# Nanobody substitutions against a probable Fe(2+)-trafficking protein

The target is a probable Fe(2+)-trafficking protein from the Bacteroidota/Chlorobiota group.

Target sequence: MSERLVNCVRLKAELPGLDTPPLPNELGQRIFENVSKEAWAEFLEHFKMVINEYRLDLTSPMADQVFEQKAEEFFFSDNYRMPEGYVPEKP

Starting nanobody, numbered sequentially along the chain: QVQLQESGGGLVQPGGSLRLSCAASGGTLSGYPASWVRQAPGEGREWVSSIMKETGVTFYADSVKGRFTIARDNVKNTLYLLMDSLKSDDTAVYYCAKKEYTKSNRPEIHWGQGTQVTVSS

Backbone model:
């Protein structure tokens, strides 16, 4: 059985996608359709640093919110899409 | 109905090691994120470690990183926490937990009964 391919938004290539949506919501479906296994693994490694910075409890609802926020930022909310009135983060 | 049963706790001296187990019945661990959480007397719950369902990527709290290892055996349907270089601060009741999403997309967490770990000289 050949793997399902997606046009990965992060790696800019057609690559094997995930077997199932990683989340049971609209963001999860969007990731399933647009993010490769490889890119998803990159996000999970990145998220290890987020856990340390925020001292997240991964069993908490707050951690779920942060996980989704960071996943959306990592894959879909890049620097070219700034809302009106955006103020850049200070150094 | 999923049942989680922890075991492997006990009394150990500082610097010692323990392996905790969490056996699941009535359901599988492999289809969900699984975690270890601990609670010391008089304190709130502290997340320790998690393992992701599909990729098997593991996460650790800073307080245990480098000393603890989470692992999952899908054949035995068992979650493990290997604890090395134990410190008195590790004294707590350790719980395993499985996160499950309902049709309403609200996560539901299933907890075990807990196993006591005591690190004392």
């Amino acid at each position: 059985m050949s793997e399902r391919l997606v046009n990965c938004v992060r790696l800019k290539a057609e690559l094997p996608g995930l077997d199932t949506p990683p989340l049971p919501n609209e963001l999860g479906q969007r990731i399933f359709e647009n993010v490769s296994k490889e890119a998803w693994a990159e996000f999970l490694e990145h998220f290890k640093m987020v856990i340390n910075e925020y001292r997240l409890d991964l069993t908490s609802p707050m951690a779920d919110q942060v996980f989704e926020q960071k996943a959306e930022e990592f894959f879909f909310s890049d620097n070219y899409r700034m809302p009106e009135g955006y103020v850049p983060e200070k150094p | 109905q999923v049942q989680l049963q922890e075991s492997g706790g006990g009394l150990v001296q500082p610097g010692g090691s323990l392996r905790l187990s969490c056996a699941a019945s009535g359901g599988t661990l492999s289809g969900y994120p699984a975690s270890w959480v601990r609670q010391a007397p008089g304190e709130g719950r502290e997340w320790v470690s998690s393992i992701m369902k599909e990729t098997g990527v593991t996460f650790y709290a800073d307080s245990v990183k480098g000393r603890f290892t989470i692992a999952r055996d899908n054949v035995k349907n068992t979650l493990y926490l290997l604890m090395d270089s134990l410190k008195s601060d590790d004294t707590a009741v350790y719980y395993c937990a499985k996160k499950e999403y309902t049709k309403s997309n609200r996560p539901e967490i299933h907890w075990g009964q807990g196993t006591q770990v005591t690190v004392s000289s």

All structures and effects described here come from computation, not from experiment.

## E54Q/K99R

What happens when the nanobody takes E54Q in CDR2 and K99R in CDR3?

Prediction: This candidate is expected to bind far worse than its parent, the starting design, and has no reliable bound model. In the parent, binder K99 forms a salt bridge with target D64 and a hydrogen bond to the backbone of target L58. Arginine keeps the charge, but its larger tip may not fit. Binder E54 hydrogen-bonds to the backbone of target D19 despite their like charges, and any relief from neutral glutamine fails to rescue the pair.

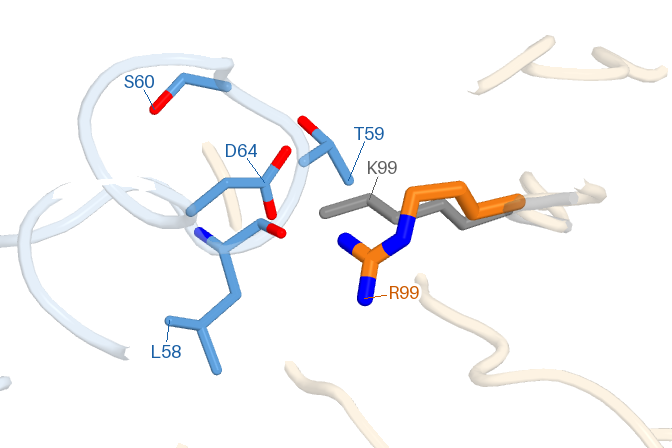
K99R on the parent's pose, with the old side chain gray, the new one orange, and target L58, T59, S60 and D64 blue. Throughout, dashed lines are the polar contacts of just the one model drawn; the text follows the consensus of the predictions, so the two can differ.

## F59Q/Y101M

How does the binder fare with F59Q in CDR2 and Y101M in CDR3?

Prediction: The pair is predicted to be severely damaging, and the complex cannot be modelled with confidence. The parent's F59 lies against target F47, K48, I51 and L58, a largely hydrophobic patch that polar glutamine probably suits poorly. Binder Y101 rests on target P24, so losing either ring could matter.

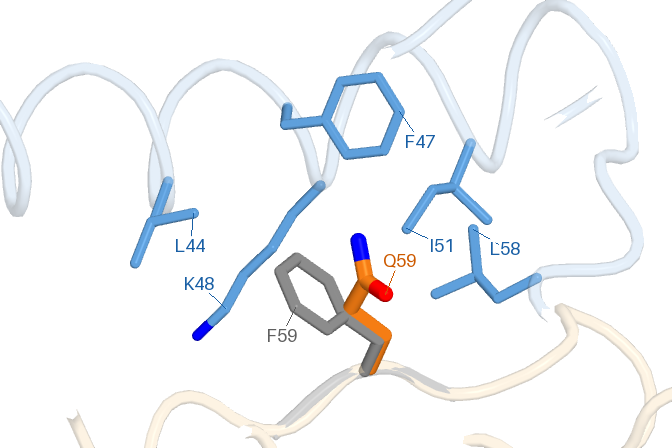
F59Q laid onto the parent's pose beside target L44, F47, K48, I51 and L58.

## F59Q/Y101H

What if F59Q comes with Y101H instead?

Prediction: Binding is again predicted to be far worse, with no dependable pose. Histidine could offer target P24 a ring, though a smaller and more polar one than tyrosine's. Suspicion falls on the shared F59Q, but neither candidate tests it alone.

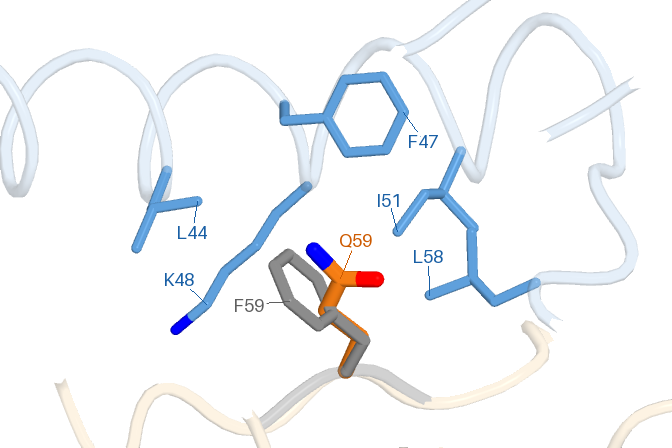
F59Q from this candidate, overlaid on the parent's pose near target F47, K48, I51 and L58.

## E54L/K99R

What is the effect of pairing E54L with K99R?

Prediction: The combination is predicted to be highly damaging and yields no trustworthy complex. Leucine removes the negative charge near target D19, but its side chain cannot form hydrogen bonds. Both candidates containing K99R fare badly, which suggests that lysine fits better by target L58 and D64, although both also lose binder E54.

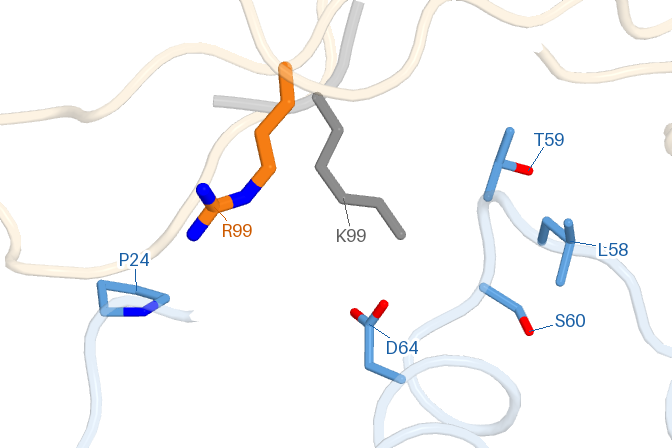
K99R placed on the parent's pose among target P24, L58, T59, S60 and D64.

## K53I/N105G

How do K53I in CDR2 and N105G in CDR3 affect the design?

Prediction: This candidate is predicted to bind better and becomes the parent. Binder position 53 makes no lasting contact as either lysine or isoleucine. Glycine gives up the packing and backbone hydrogen bond that binder N105 makes with target P24, while binder Y32 in CDR1 now settles against that proline. A more flexible loop might allow this rearrangement, but the contacts do not clearly explain the gain.

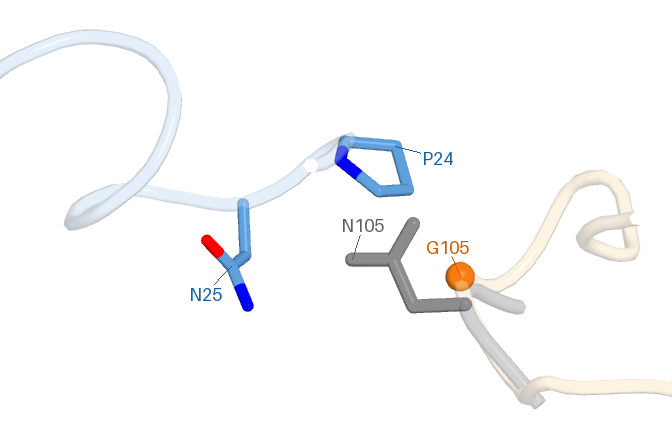
N105G beside target P24 and N25.

## Y32K/P107L

What follows from Y32K in CDR1 together with P107L in CDR3?

Prediction: The candidate is predicted to bind worse than its new parent. Lysine loses the tyrosine's contact with target P24. Leucine lies against target D64, which the proline only grazes, and binder K99 gains contact with target T59 and a hydrogen bond to the backbone of target L58. These additions do not compensate. The cost may lie in the missing ring or in a larger nonpolar group beside a carboxylate.

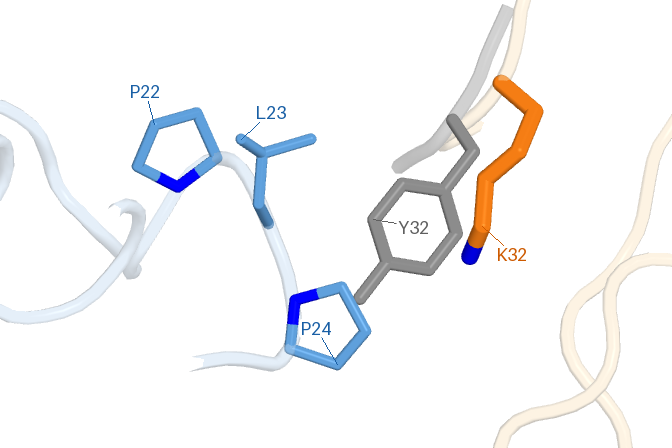
Y32K near target P22, L23 and P24.

## T55N/F59I

How does CDR2 respond to T55N/F59I?

Prediction: A large loss of binding is predicted, and the candidate's placement is uncertain. In the parent, binder T55 and F59 both touch target L44, with F59 also covering target F47, K48, I51 and L58. Isoleucine is hydrophobic but may not span that surface as a flat ring does. Asparagine also lacks the threonine methyl group that probably suits target L44.

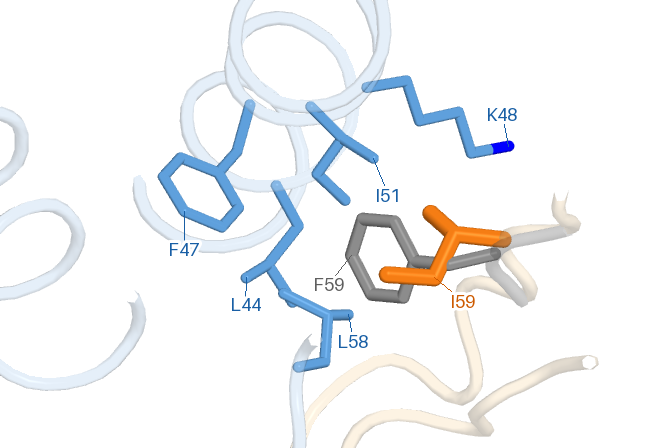
F59I superimposed on the parent's pose with target L44, F47, K48, I51 and L58.

## Y32Q/F59V

Where does Y32Q/F59V leave the binder?

Prediction: It is predicted to bind far worse, and no convincing pose emerges. Glutamine removes the binder ring that rests on target P24. Valine is smaller even than isoleucine and probably leaves much of the patch around target F47 and I51 uncovered. Their separate effects are unknown.

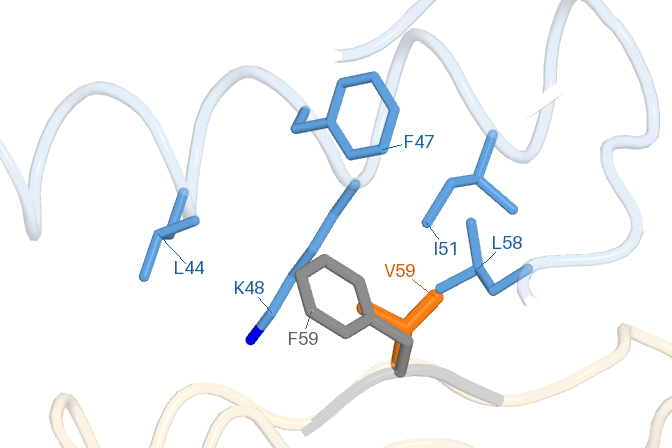
F59V set on the parent's pose against target L44, F47, K48, I51 and L58.

## P107L/I109V

What do P107L and I109V, both in CDR3, do together?

Prediction: They are predicted to be damaging. Binder L107 again meets target D64, while valine, like the isoleucine it replaces, only brushes target T59. Binder K99 again gains contacts with target L58 and T59, and binder Y32 loses its hold on target P24. Both P107L candidates thus lose that contact and put leucine by an acidic residue, and either feature could explain the decline.

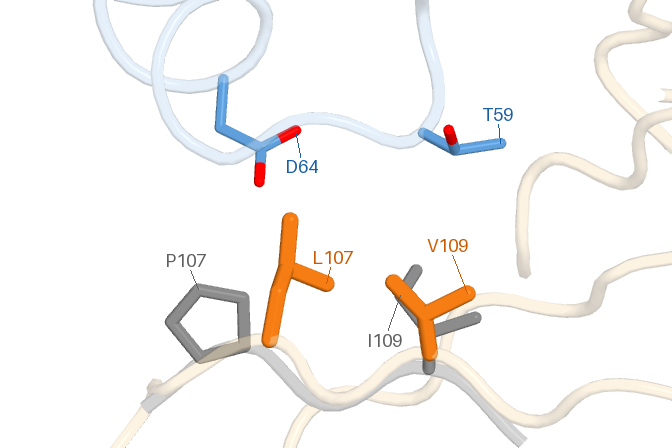
P107L and I109V with target T59 and D64.

## S50D/Y101R

What comes of introducing charges through S50D in CDR2 and Y101R in CDR3?

Prediction: Far worse binding is expected, with no credible bound arrangement. The parent's small S50 sits against target L58, where burying a charged aspartate would probably be costly. Arginine replaces the ring on target P24 with a flexible, charged chain that may pack less well.

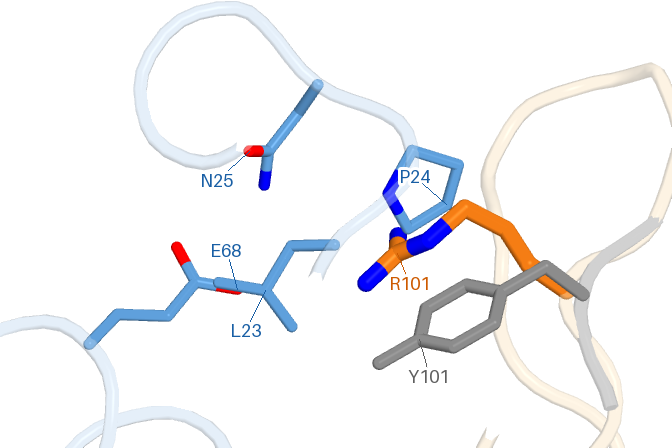
Y101R on the parent's pose near target L23, P24, N25 and E68.

## S50Y/Y101V

And if the same positions take S50Y/Y101V?

Prediction: This pair is also predicted to be strongly damaging, leaving the binding mode unresolved. Tyrosine may be too bulky for the space that serine occupies beside target L58, and valine may be too short to reach target P24. Because both positions change again, neither can be singled out.

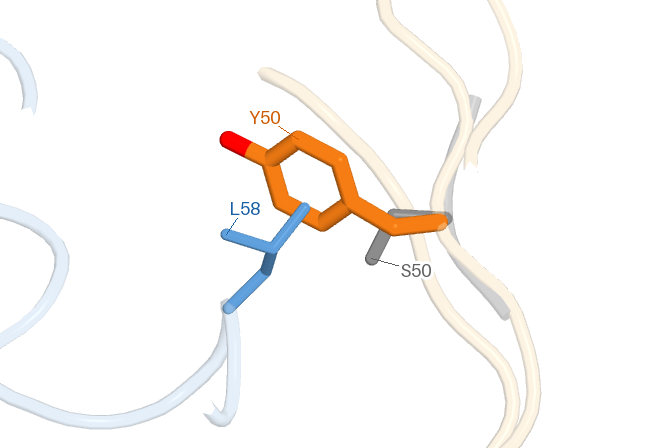
S50Y overlaid on the parent's pose next to target L58.

## S35N/T58Y

How does the design respond to S35N in CDR1 and T58Y in CDR2?

Prediction: It is predicted to bind far worse and cannot be placed reliably. In the parent, binder S35 only skims target T59, and binder T58 has a backbone hydrogen bond with target K48. These contacts do not readily explain so large a loss, though bigger side chains might crowd their neighbours or shift the binder's backbone.

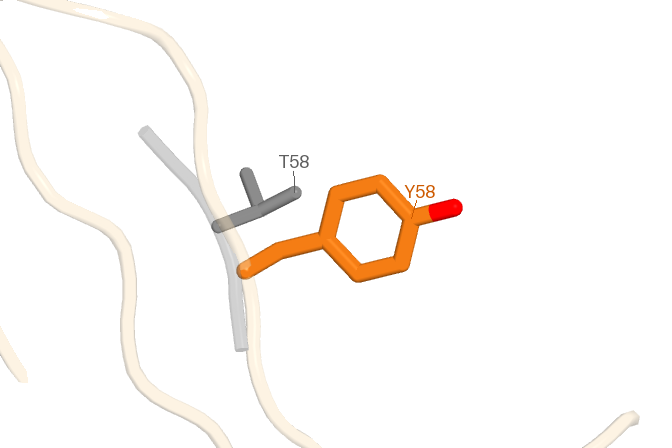
T58Y, with no target residue close enough to be drawn.

## S30D/P33L

What happens when CDR1 takes S30D/P33L?

Prediction: The pair is predicted to be advantageous and joins K53I/N105G in the parent. Binder P33 has no stable contact, whereas leucine reaches target L58, adding nonpolar surface beside a residue that binder S50 and F59 already touch. Binder Y32 leaves target P24 and hydrogen-bonds to target D64. Binder K99 gains a hydrogen bond to the backbone of target L58 and contact with target T59.

Binder position 30 has no persistent contact before or after. P33L is therefore the likelier contributor, but an indirect effect of S30D remains possible.

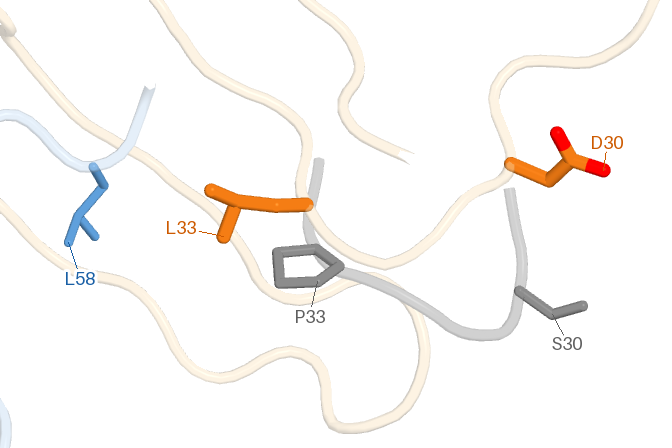
P33L and S30D, shown with target L58.

## L33A/T55D

What is the result of L33A in CDR1 with T55D in CDR2?

Prediction: The candidate is predicted to bind far worse than the updated parent and lacks a reliable pose. Alanine is probably too short to keep leucine's contact with target L58. Aspartate puts a charge where threonine meets the nonpolar target L44, so both substitutions could weaken hydrophobic packing.

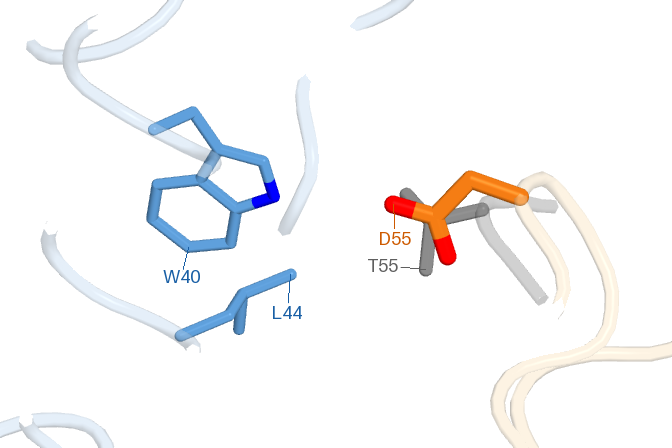
T55D laid onto the parent's pose by target W40 and L44.

## S50L/F59S

How does S50L/F59S in CDR2 compare with the parent?

Prediction: Its predicted binding is much poorer, and the modelled complex is uncertain. Both binder positions touch target L58 in the parent. Serine cannot supply the broad surface of phenylalanine, and leucine at position 50 does not make up the difference. It may even crowd the site.

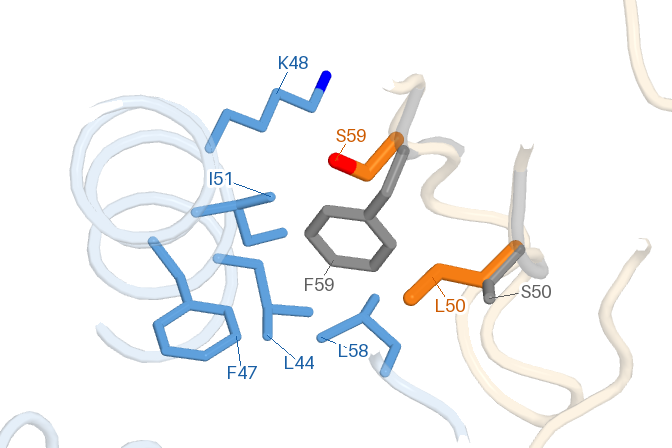
F59S and S50L on the parent's pose with target L44, F47, K48, I51 and L58.

## E54H/F59R

What if CDR2 carries E54H/F59R?

Prediction: These substitutions are predicted to be very damaging, with no well-defined complex. Binder E54 has no consistent contact in this parent, which points toward F59R. Arginine would bring a positive charge onto the hydrophobic patch and close to target K48, probably a poor match on both counts.

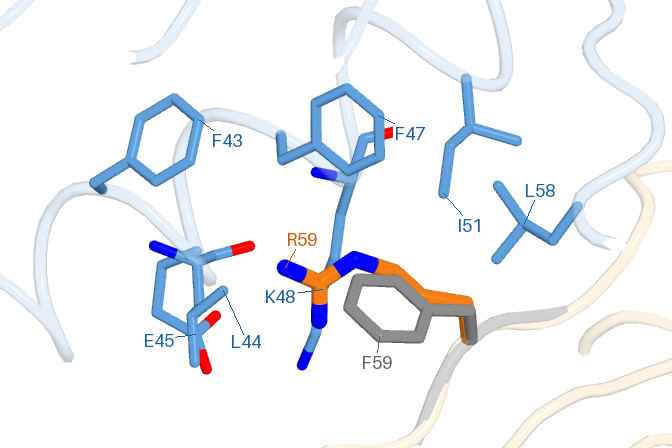
F59R superimposed on the parent's pose amid target L44, F47, K48, I51 and L58.

## I53K/G105N

What happens when I53K in CDR2 and G105N in CDR3 restore the starting residues?

Prediction: The candidate is predicted to bind better, and both substitutions are kept. Asparagine rests against target P24, which glycine hardly reaches. Binder position 53 still makes no lasting contact, and binder M52 loses its contact with target F67. Fuller packing on the proline may help here, but the opposite exchange is favored before S30D/P33L is present, so the preference seems to depend on the surrounding loops.

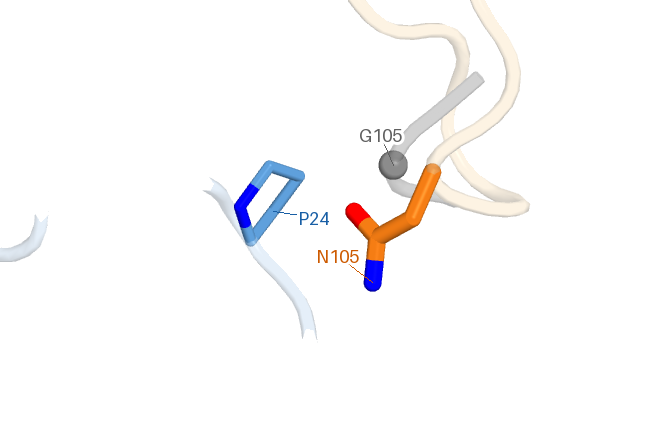
G105N next to target P24.

## What does this target want from a binder?

The best design overall is the I53K/G105N candidate. It differs from the start only by S30D/P33L, is predicted to bind far better, and has a confidently modelled interface.

Its sequence: QVQLQESGGGLVQPGGSLRLSCAASGGTLDGYLASWVRQAPGEGREWVSSIMKETGVTFYADSVKGRFTIARDNVKNTLYLLMDSLKSDDTAVYYCAKKEYTKSNRPEIHWGQGTQVTVSS

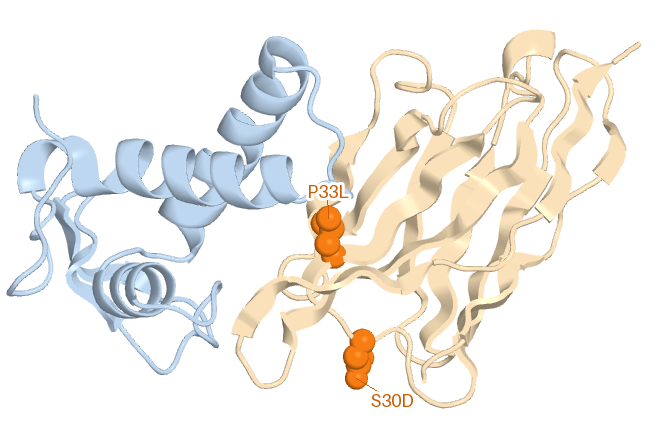
The whole final complex, with the target pale blue, the binder pale orange and the side chains from S30D/P33L as orange spheres.

The predictions favor hydrophobic cover over target L44, F47 and I51 on a helix and target L58 in the following loop. Binder F59 spans helix and loop, and every candidate replacing it fares far worse, though always with a second substitution. Binder L33, framework W47 and the small S50 gather around target L58, while binder M52, T55 and V57 meet target L44.

Around this core, the models favor lysine at binder position 99, which pairs with target D64 and hydrogen-bonds to the backbone of target L58 and S60. Binder Y32 and E54 add hydrogen bonds to target D64 and T20, respectively. Binder Y101 and N105 cover target P24, binder P107 lies against target D64, and binder I109 and W111 rest on target T59.

The predictions argue against losing the rings at binder positions 59 and 101, adding bulk or charge at 50, making 55 more polar, and using arginine at 99 or leucine at 107. Each caution is an inference from paired substitutions.